# Fitting a minibinder to a Nostoc DUF1636 protein

The starting design was a 64-residue minibinder with four strands and a long C-terminal loop, set against a DUF1636 domain-containing protein from Nostoc sp. All structures and binding outcomes here were computed, and none was measured.

Target sequence: MSLSLCSVAKSSGELLLEKLQTLYHDWVLQDEFSIQPVECMGICDRACAIAFVSHNKHTYLFGDLPADAEPVKKTATAVLDCASQYHAKPDGLLPYALRPELLRAGAIARIPPLPPCQ

Starting binder: SEYYIKVGNRSIYVREDKEKNEIVAIITVRDKDGKEKTYEFSQDRDKPDDGDYPTDSSQYKLIN

Predicted structure:
């Protein structure tokens, strides 16, 4: 299972990645996830962004995550809480009302799992 | 905005199509023999998270 982070030209994406890795090191689910940087291939107007990707689960892409030094710990905590929910659901579906507030309004995409028998 | 996610044998490209008001996802999966299958999915940009209901994977279009 993979947690992906989009880094933007500003350094705020690097702060979020650093904070996530710090919390991840003590996280009970650390062996179930890997944190991987995401490439932004143009002007990203919804930075910072995070994605949850796993085999046979929905893929989620969230944006507009606050990652300045003041909010970054709260953001990273919310991301791992949401990742815990993602891990627990076989299809990875994250009901809107159960997500941390920071991961409600920022949803860019929910992409269904690929068709079976590939 | 364009997002590129590479995880294992999958490449996921996500872009916004502001003219059609859609989010477009292109997913390429590479098998162990190096063969690739590419899938396209699009959804209404205003409803990227359509509440608590799962999105139907039958809406994928195989493009290779």
């Amino acid at each position: 299972m993979s947690l992906s982070l989009c880094s933007v030209a500003k350094s705020s994406g690097e702060l979020l990645l650093e904070k996530l890795q710090t919390l991840y090191h003590d996280w009970v689910l650390q062996d179930e996830f890997s944190i991987q940087p995401v490439e932004c291939m143009g002007i990203c107007d919804r930075a910072c962004a995070i994605a949850f990707v796993s085999h046979n689960k929905h893929t989620y892409l969230f944006g507009d995550l606050p990652a300045d030094a003041e909010p970054v710990k709260k953001t990273a905590t919310a991301v791992l809480d949401c990742a815990s929910q993602y891990h627990a659901k076989p299809d990875g579906l994250l009901p809107y009302a159960l997500r941390p507030e920071l991961l409600r309004a920022g949803a860019i995409a929910r992409i269904p799992p690929l068709p079976p028998c590939q | 905005s364009e997002y590129y996610i590479k995880v294992g044998n999958r490449s996921i490209y996500v872009r916004e199509d502001k003219e059609k008001n859609e989010i477009v996802a292109i997913i390429t999966v590479r098998d162990k023999d190096g063969k690739e299958k590419t899938y396209e999915f699009s959804q209404d940009r205003d409803k990227p998270d359509d509440g608590d209901y799962p999105t139907d994977s039958s809406q994928y279009k195989l493009i290779n």

The binder's first strand paired with the target backbone at E39 and M41, while its Y3 lay against target C44, A49, L61 and I108. Strands 3 and 4 covered the target's nonpolar stretch from I111 to P115, and the long loop ran past target R110. Each variant below was compared with its parent, the best design up to that point.

## The target's C-terminal stretch

The first takeaway concerned Y60H: predicted binding improved. Both side chains lay against target P112, L114 and P115 and hydrogen-bonded to the P112 backbone. The smaller ring may have fitted this proline-rich surface more comfortably, but the unchanged contacts did not show why it won. H60 was carried forward.

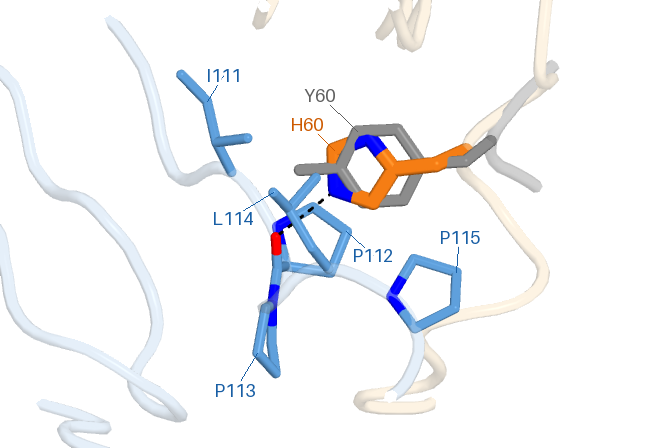
Y60H beside target I111 to P115, with the old side chain in gray, the new one in orange and target residues in blue. Each close-up shows one of several predicted models, with close polar atoms joined by dashes; a bond that most other predictions lack is treated as absent in the text.

Given K37L, predicted binding stayed level. The lysine on strand 4 had only grazed target Q118, and the leucine found no lasting partner. A greasier side chain apparently had nothing to bury here, so the parent stood.

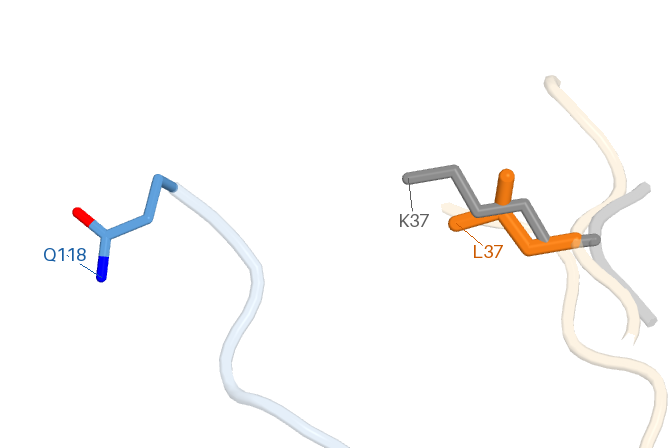
K37L near target Q118.

Relative to the parent, F41Y did not appreciably alter the modelled association. Either ring on strand 4 covered target I111 and P112. A few contacts appeared elsewhere, including a hydrogen bond from binder D52 to the target Y96 backbone, but the added hydroxyl brought no clear benefit and F41 stayed.

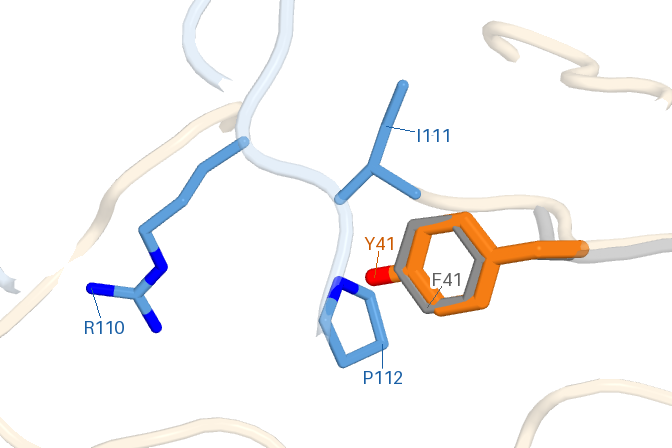
F41Y with target R110, I111 and P112.

The A25G variant was predicted to bind worse. The alanine methyl on strand 3 had rested against target I111, which glycine could not do. Binder F41 also lost target P112, and the backbone bond from binder E2 to target M41 disappeared. Removing the methyl probably left a gap, and glycine may also have loosened the strand. A25 was retained.

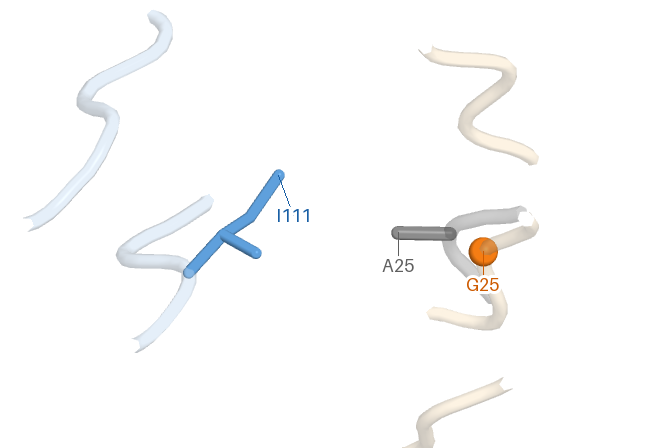
A25G opposite target I111.

Next came H60K, and predicted binding was greatly diminished. The lysine kept neither the hydrogen bond to the target P112 backbone nor the packing against P112, L114 and P115. At the far end, binder E2 came away from target M41. Since tyrosine and histidine had both held this site, it seems to need a flat ring with a hydrogen-bond donor, which a flexible charged chain could not replace. H60 remained.

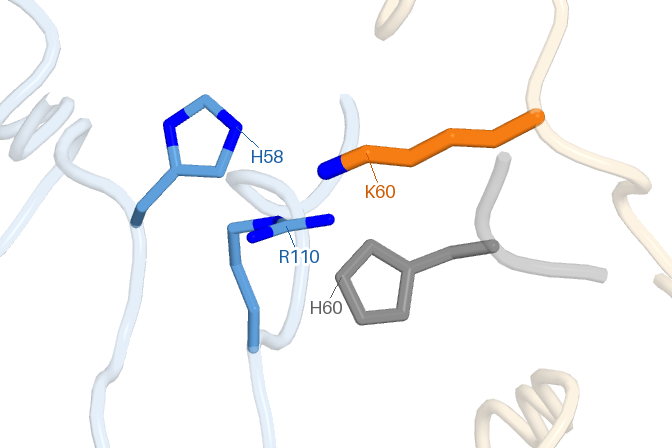
H60K with target H58 and R110, the old binder overlaid on the new pose.

## The first strand and the surrounding sheet

With K6R, computed binding was essentially unchanged. The lysine had made a backbone hydrogen bond to target Q36, whereas the arginine only brushed that residue. The swap preserved the charge, and the bond evidently counted for little. K6 stayed.

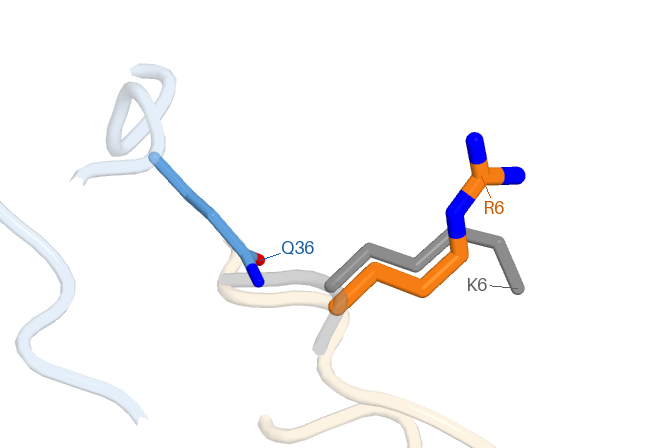
K6R near target Q36.

For Y4I, A25S, Y39F and T55S together, the takeaway was that predicted binding deteriorated. Binder I4 still met target M41, S25 still met I111, and F39 still covered L114 and P115. S55 lost the threonine's faint touch on target H58. Elsewhere, binder E2 let go of target M41 and binder V29 of target L114. A polar serine facing an isoleucine is a plausible cost, but no substitution could be blamed individually, and the set was dropped.

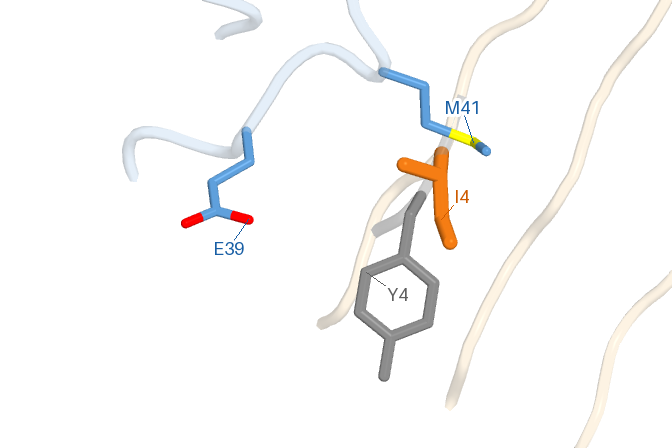
Y4I with target E39 and M41.

Given Y4F, V7Q, Y39M and S57L, predicted binding dropped. Binder F4 kept target M41, and Q7 kept V53 but lost S2. M39 reached only target P115, where tyrosine had also covered L114, and L57 met P113 instead of P115. Binder H60 also lost its hydrogen bond to the target P112 backbone. A poorer fit along that stretch may explain the result, although the substitutions were not separated. None was kept.

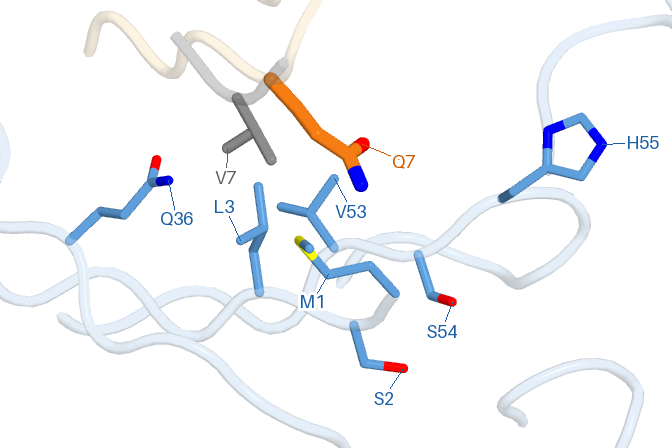
V7Q among target S2, Q36, V53, S54 and H55.

Y3W left the modelled association about where the parent had it. Tryptophan kept the tyrosine's contacts with target C44, L61 and I108 and also reached C6 and R46. The site evidently had room for a larger aromatic ring, but touching more residues earned nothing, and Y3 stayed.

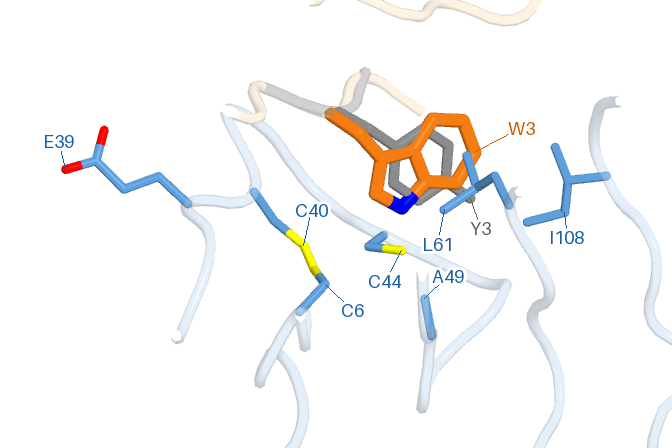
Y3W with target C6, C44, A49, L61 and I108.

## Around target R110

The Q43S variant was expected to bind about as well as the parent. Glutamine on strand 4 had hydrogen-bonded to the target R110 backbone, and the shorter serine made no stable contact. Binder D52, P54 and T55 picked up contacts with target Y96, L93 and H58, respectively, which may have compensated. The parent kept Q43.

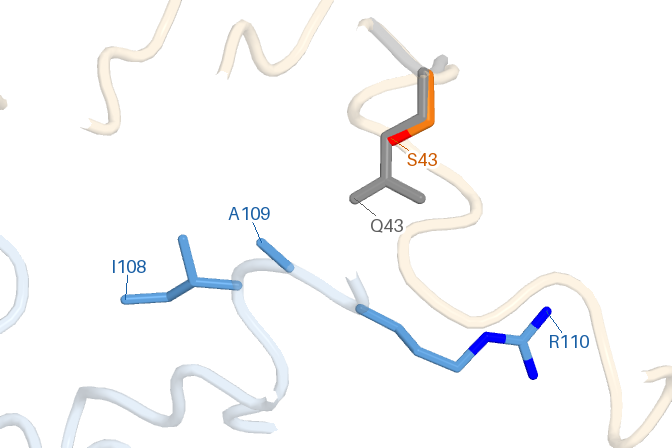
Q43S beside target I108, A109 and R110.

When P48V was examined, predicted binding was enhanced. Like proline, valine lay against target A107, I108 and A109, but it added a backbone hydrogen bond to R110. Binder K47 gained one to R110 too, and binder D49 settled against target Y96. Proline has no backbone NH and restricts the chain, so replacing it probably let the loop bond more freely while keeping a nonpolar side chain in place. V48 joined H60 in the parent.

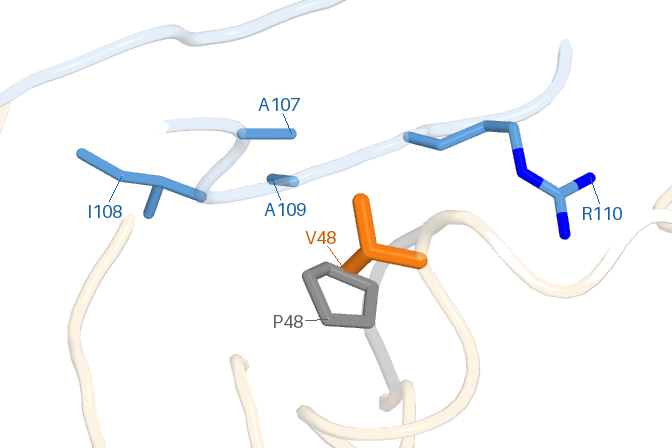
P48V against target A107 to R110.

## The edges of the sheet and the long loop

With E2G, V7H, I27Q and S42V combined, predicted binding improved over the parent. Binder E2 had only skimmed target C40 to I43, whereas G2 made a backbone hydrogen bond with M41. H7 extended the valine's contact with target V53 to S54 and H55. Q27 still lay against target L114, and position 42 stayed clear of the target.

Binder Y4 also paired with the target E39 backbone, and binder I5 met V38. The first strand thus regained pairing seen in the starting design, which may account for the gain. All four substitutions were carried forward, with no way to credit any one of them.

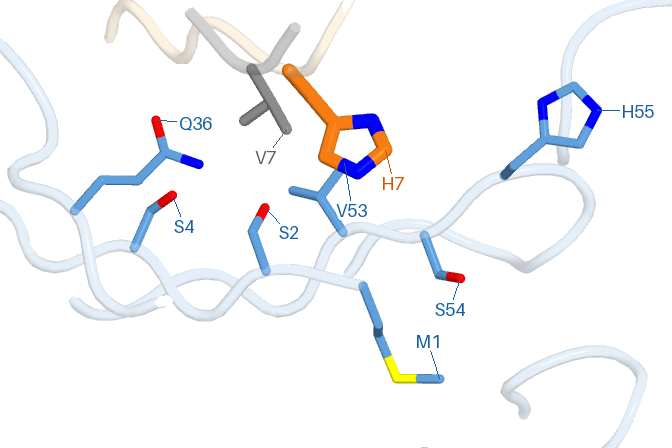
V7H with target S2, S4, V53, S54 and H55.

The takeaway for V29M was that predicted binding held steady. Both residues on strand 3 touched target L114, and the longer methionine found no new partner. Modest nonpolar cover seemed sufficient, so V29 stayed.

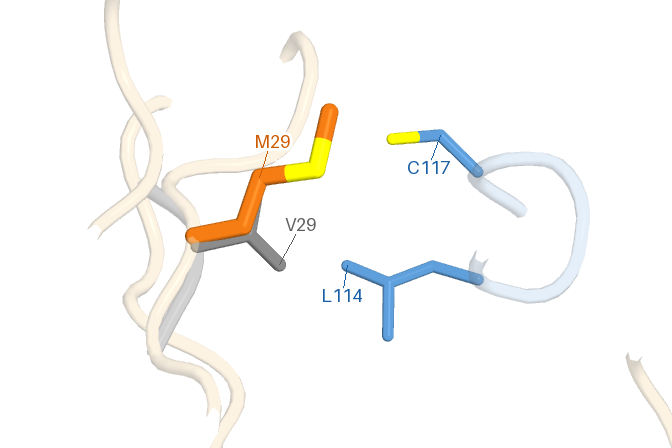
V29M near target L114 and C117.

Given P54R, computed binding stayed level. Proline and arginine each made only glancing contact with target R110. Binder K47 and T55 lost hydrogen bonds to that residue without an evident penalty, so not every bond there seemed essential. P54 was left in place.

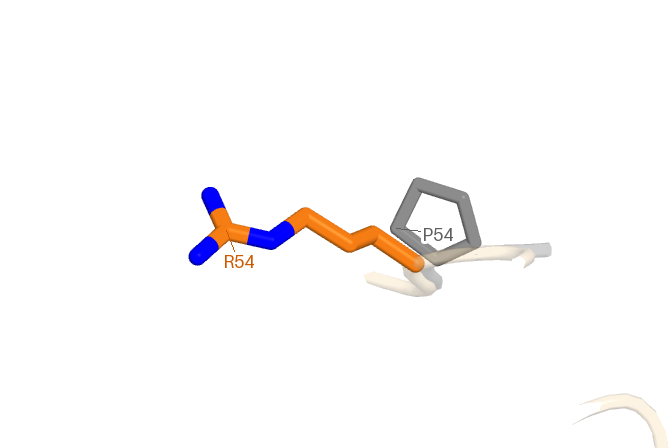
P54R, with no target residue close enough to be drawn.

Relative to the parent, H7R, Y13F, P54Q and D56A weakened the modelled association. Binder R7 kept target V53 and hydrogen-bonded to S2, but gave up S54 and H55. F13 still met target M41, Q54 grazed H58, and A56 lost the aspartate's slight contact with P112. Binder Y3, I23 and K47 also lost contacts with target C6, I108 and R110, respectively. Losing the histidine's fit is a possible cause, but it was not isolated. The set was discarded.

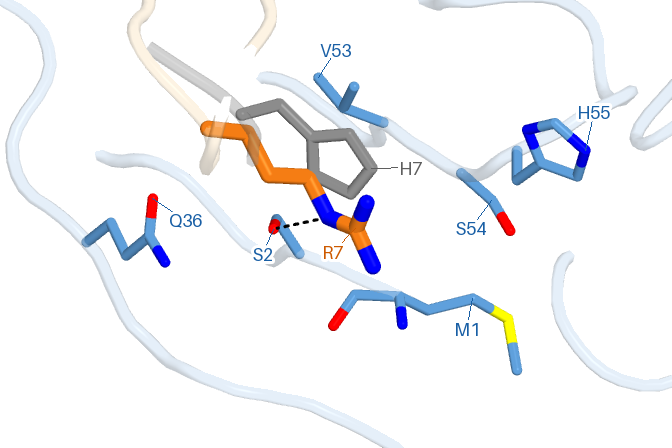
H7R with target S2, V53, S54 and H55.

The variant with K6L, K47A, D50E and Y53F was predicted to bind worse. Binder L6 brushed target Q36 as the lysine had. A47 and E50 lost their predecessors' backbone hydrogen bonds to target R110, while F53 kept its own. Binder Y4 and I5 also separated from target E39 and V38. Loosening the loop and the first strand together could explain the loss, though the responsible substitution remained unknown. The parent was retained.

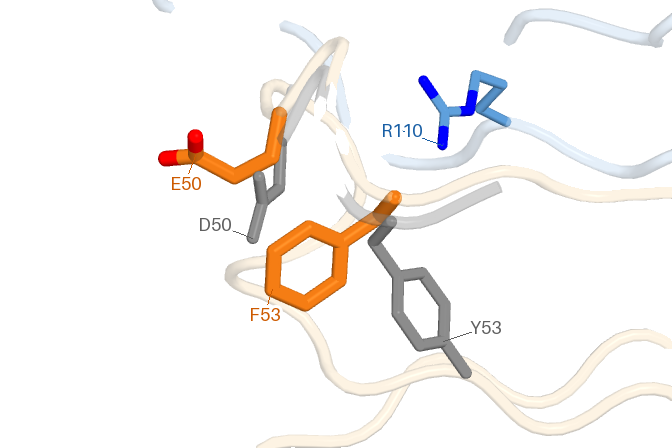
Y53F and D50E beside target R110.

## What this target wants from a binder

The best design carried E2G, V7H, I27Q, S42V, P48V and Y60H. It had a confidently modelled interface and was predicted to bind far better than the starting design.

Final binder: SGYYIKHGNRSIYVREDKEKNEIVAIQTVRDKDGKEKTYEFVQDRDKVDDGDYPTDSSQHKLIN

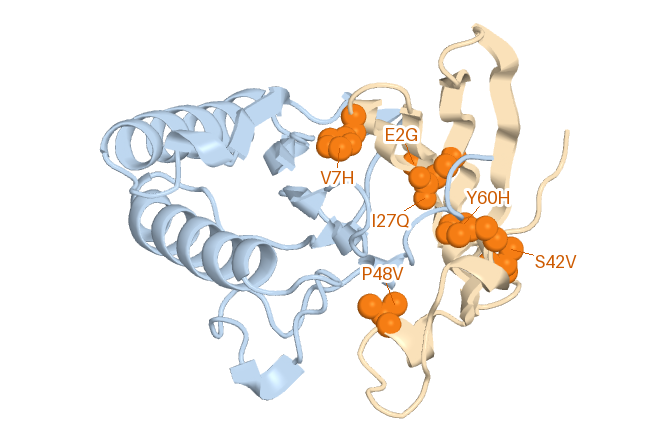
The final complex, with the target in pale blue, the binder in pale orange and side chains that differ from the start as orange spheres.

The predictions favored a first strand paired with target E39 and M41, with an aromatic residue at binder position 3 against target C44, L61 and I108. G2 and H7 suited this strand, though they were tested only within a group. Along target I111 to P115, the models favored a small nonpolar side chain at binder position 25, an aromatic at 41 and, most clearly, a hydrogen-bonding ring at 60, where histidine did best. In the long loop, they favored valine over proline at binder position 48, covering target A107 to A109 while the loop's backbone bonded to R110.

The substitutions to avoid, by these predictions, were lysine at binder position 60 and glycine at 25, along with combinations that loosened the strand pairing. Larger side chains at binder positions 3, 29 and 54, or a more hydrophobic one at 37, brought no predicted gain.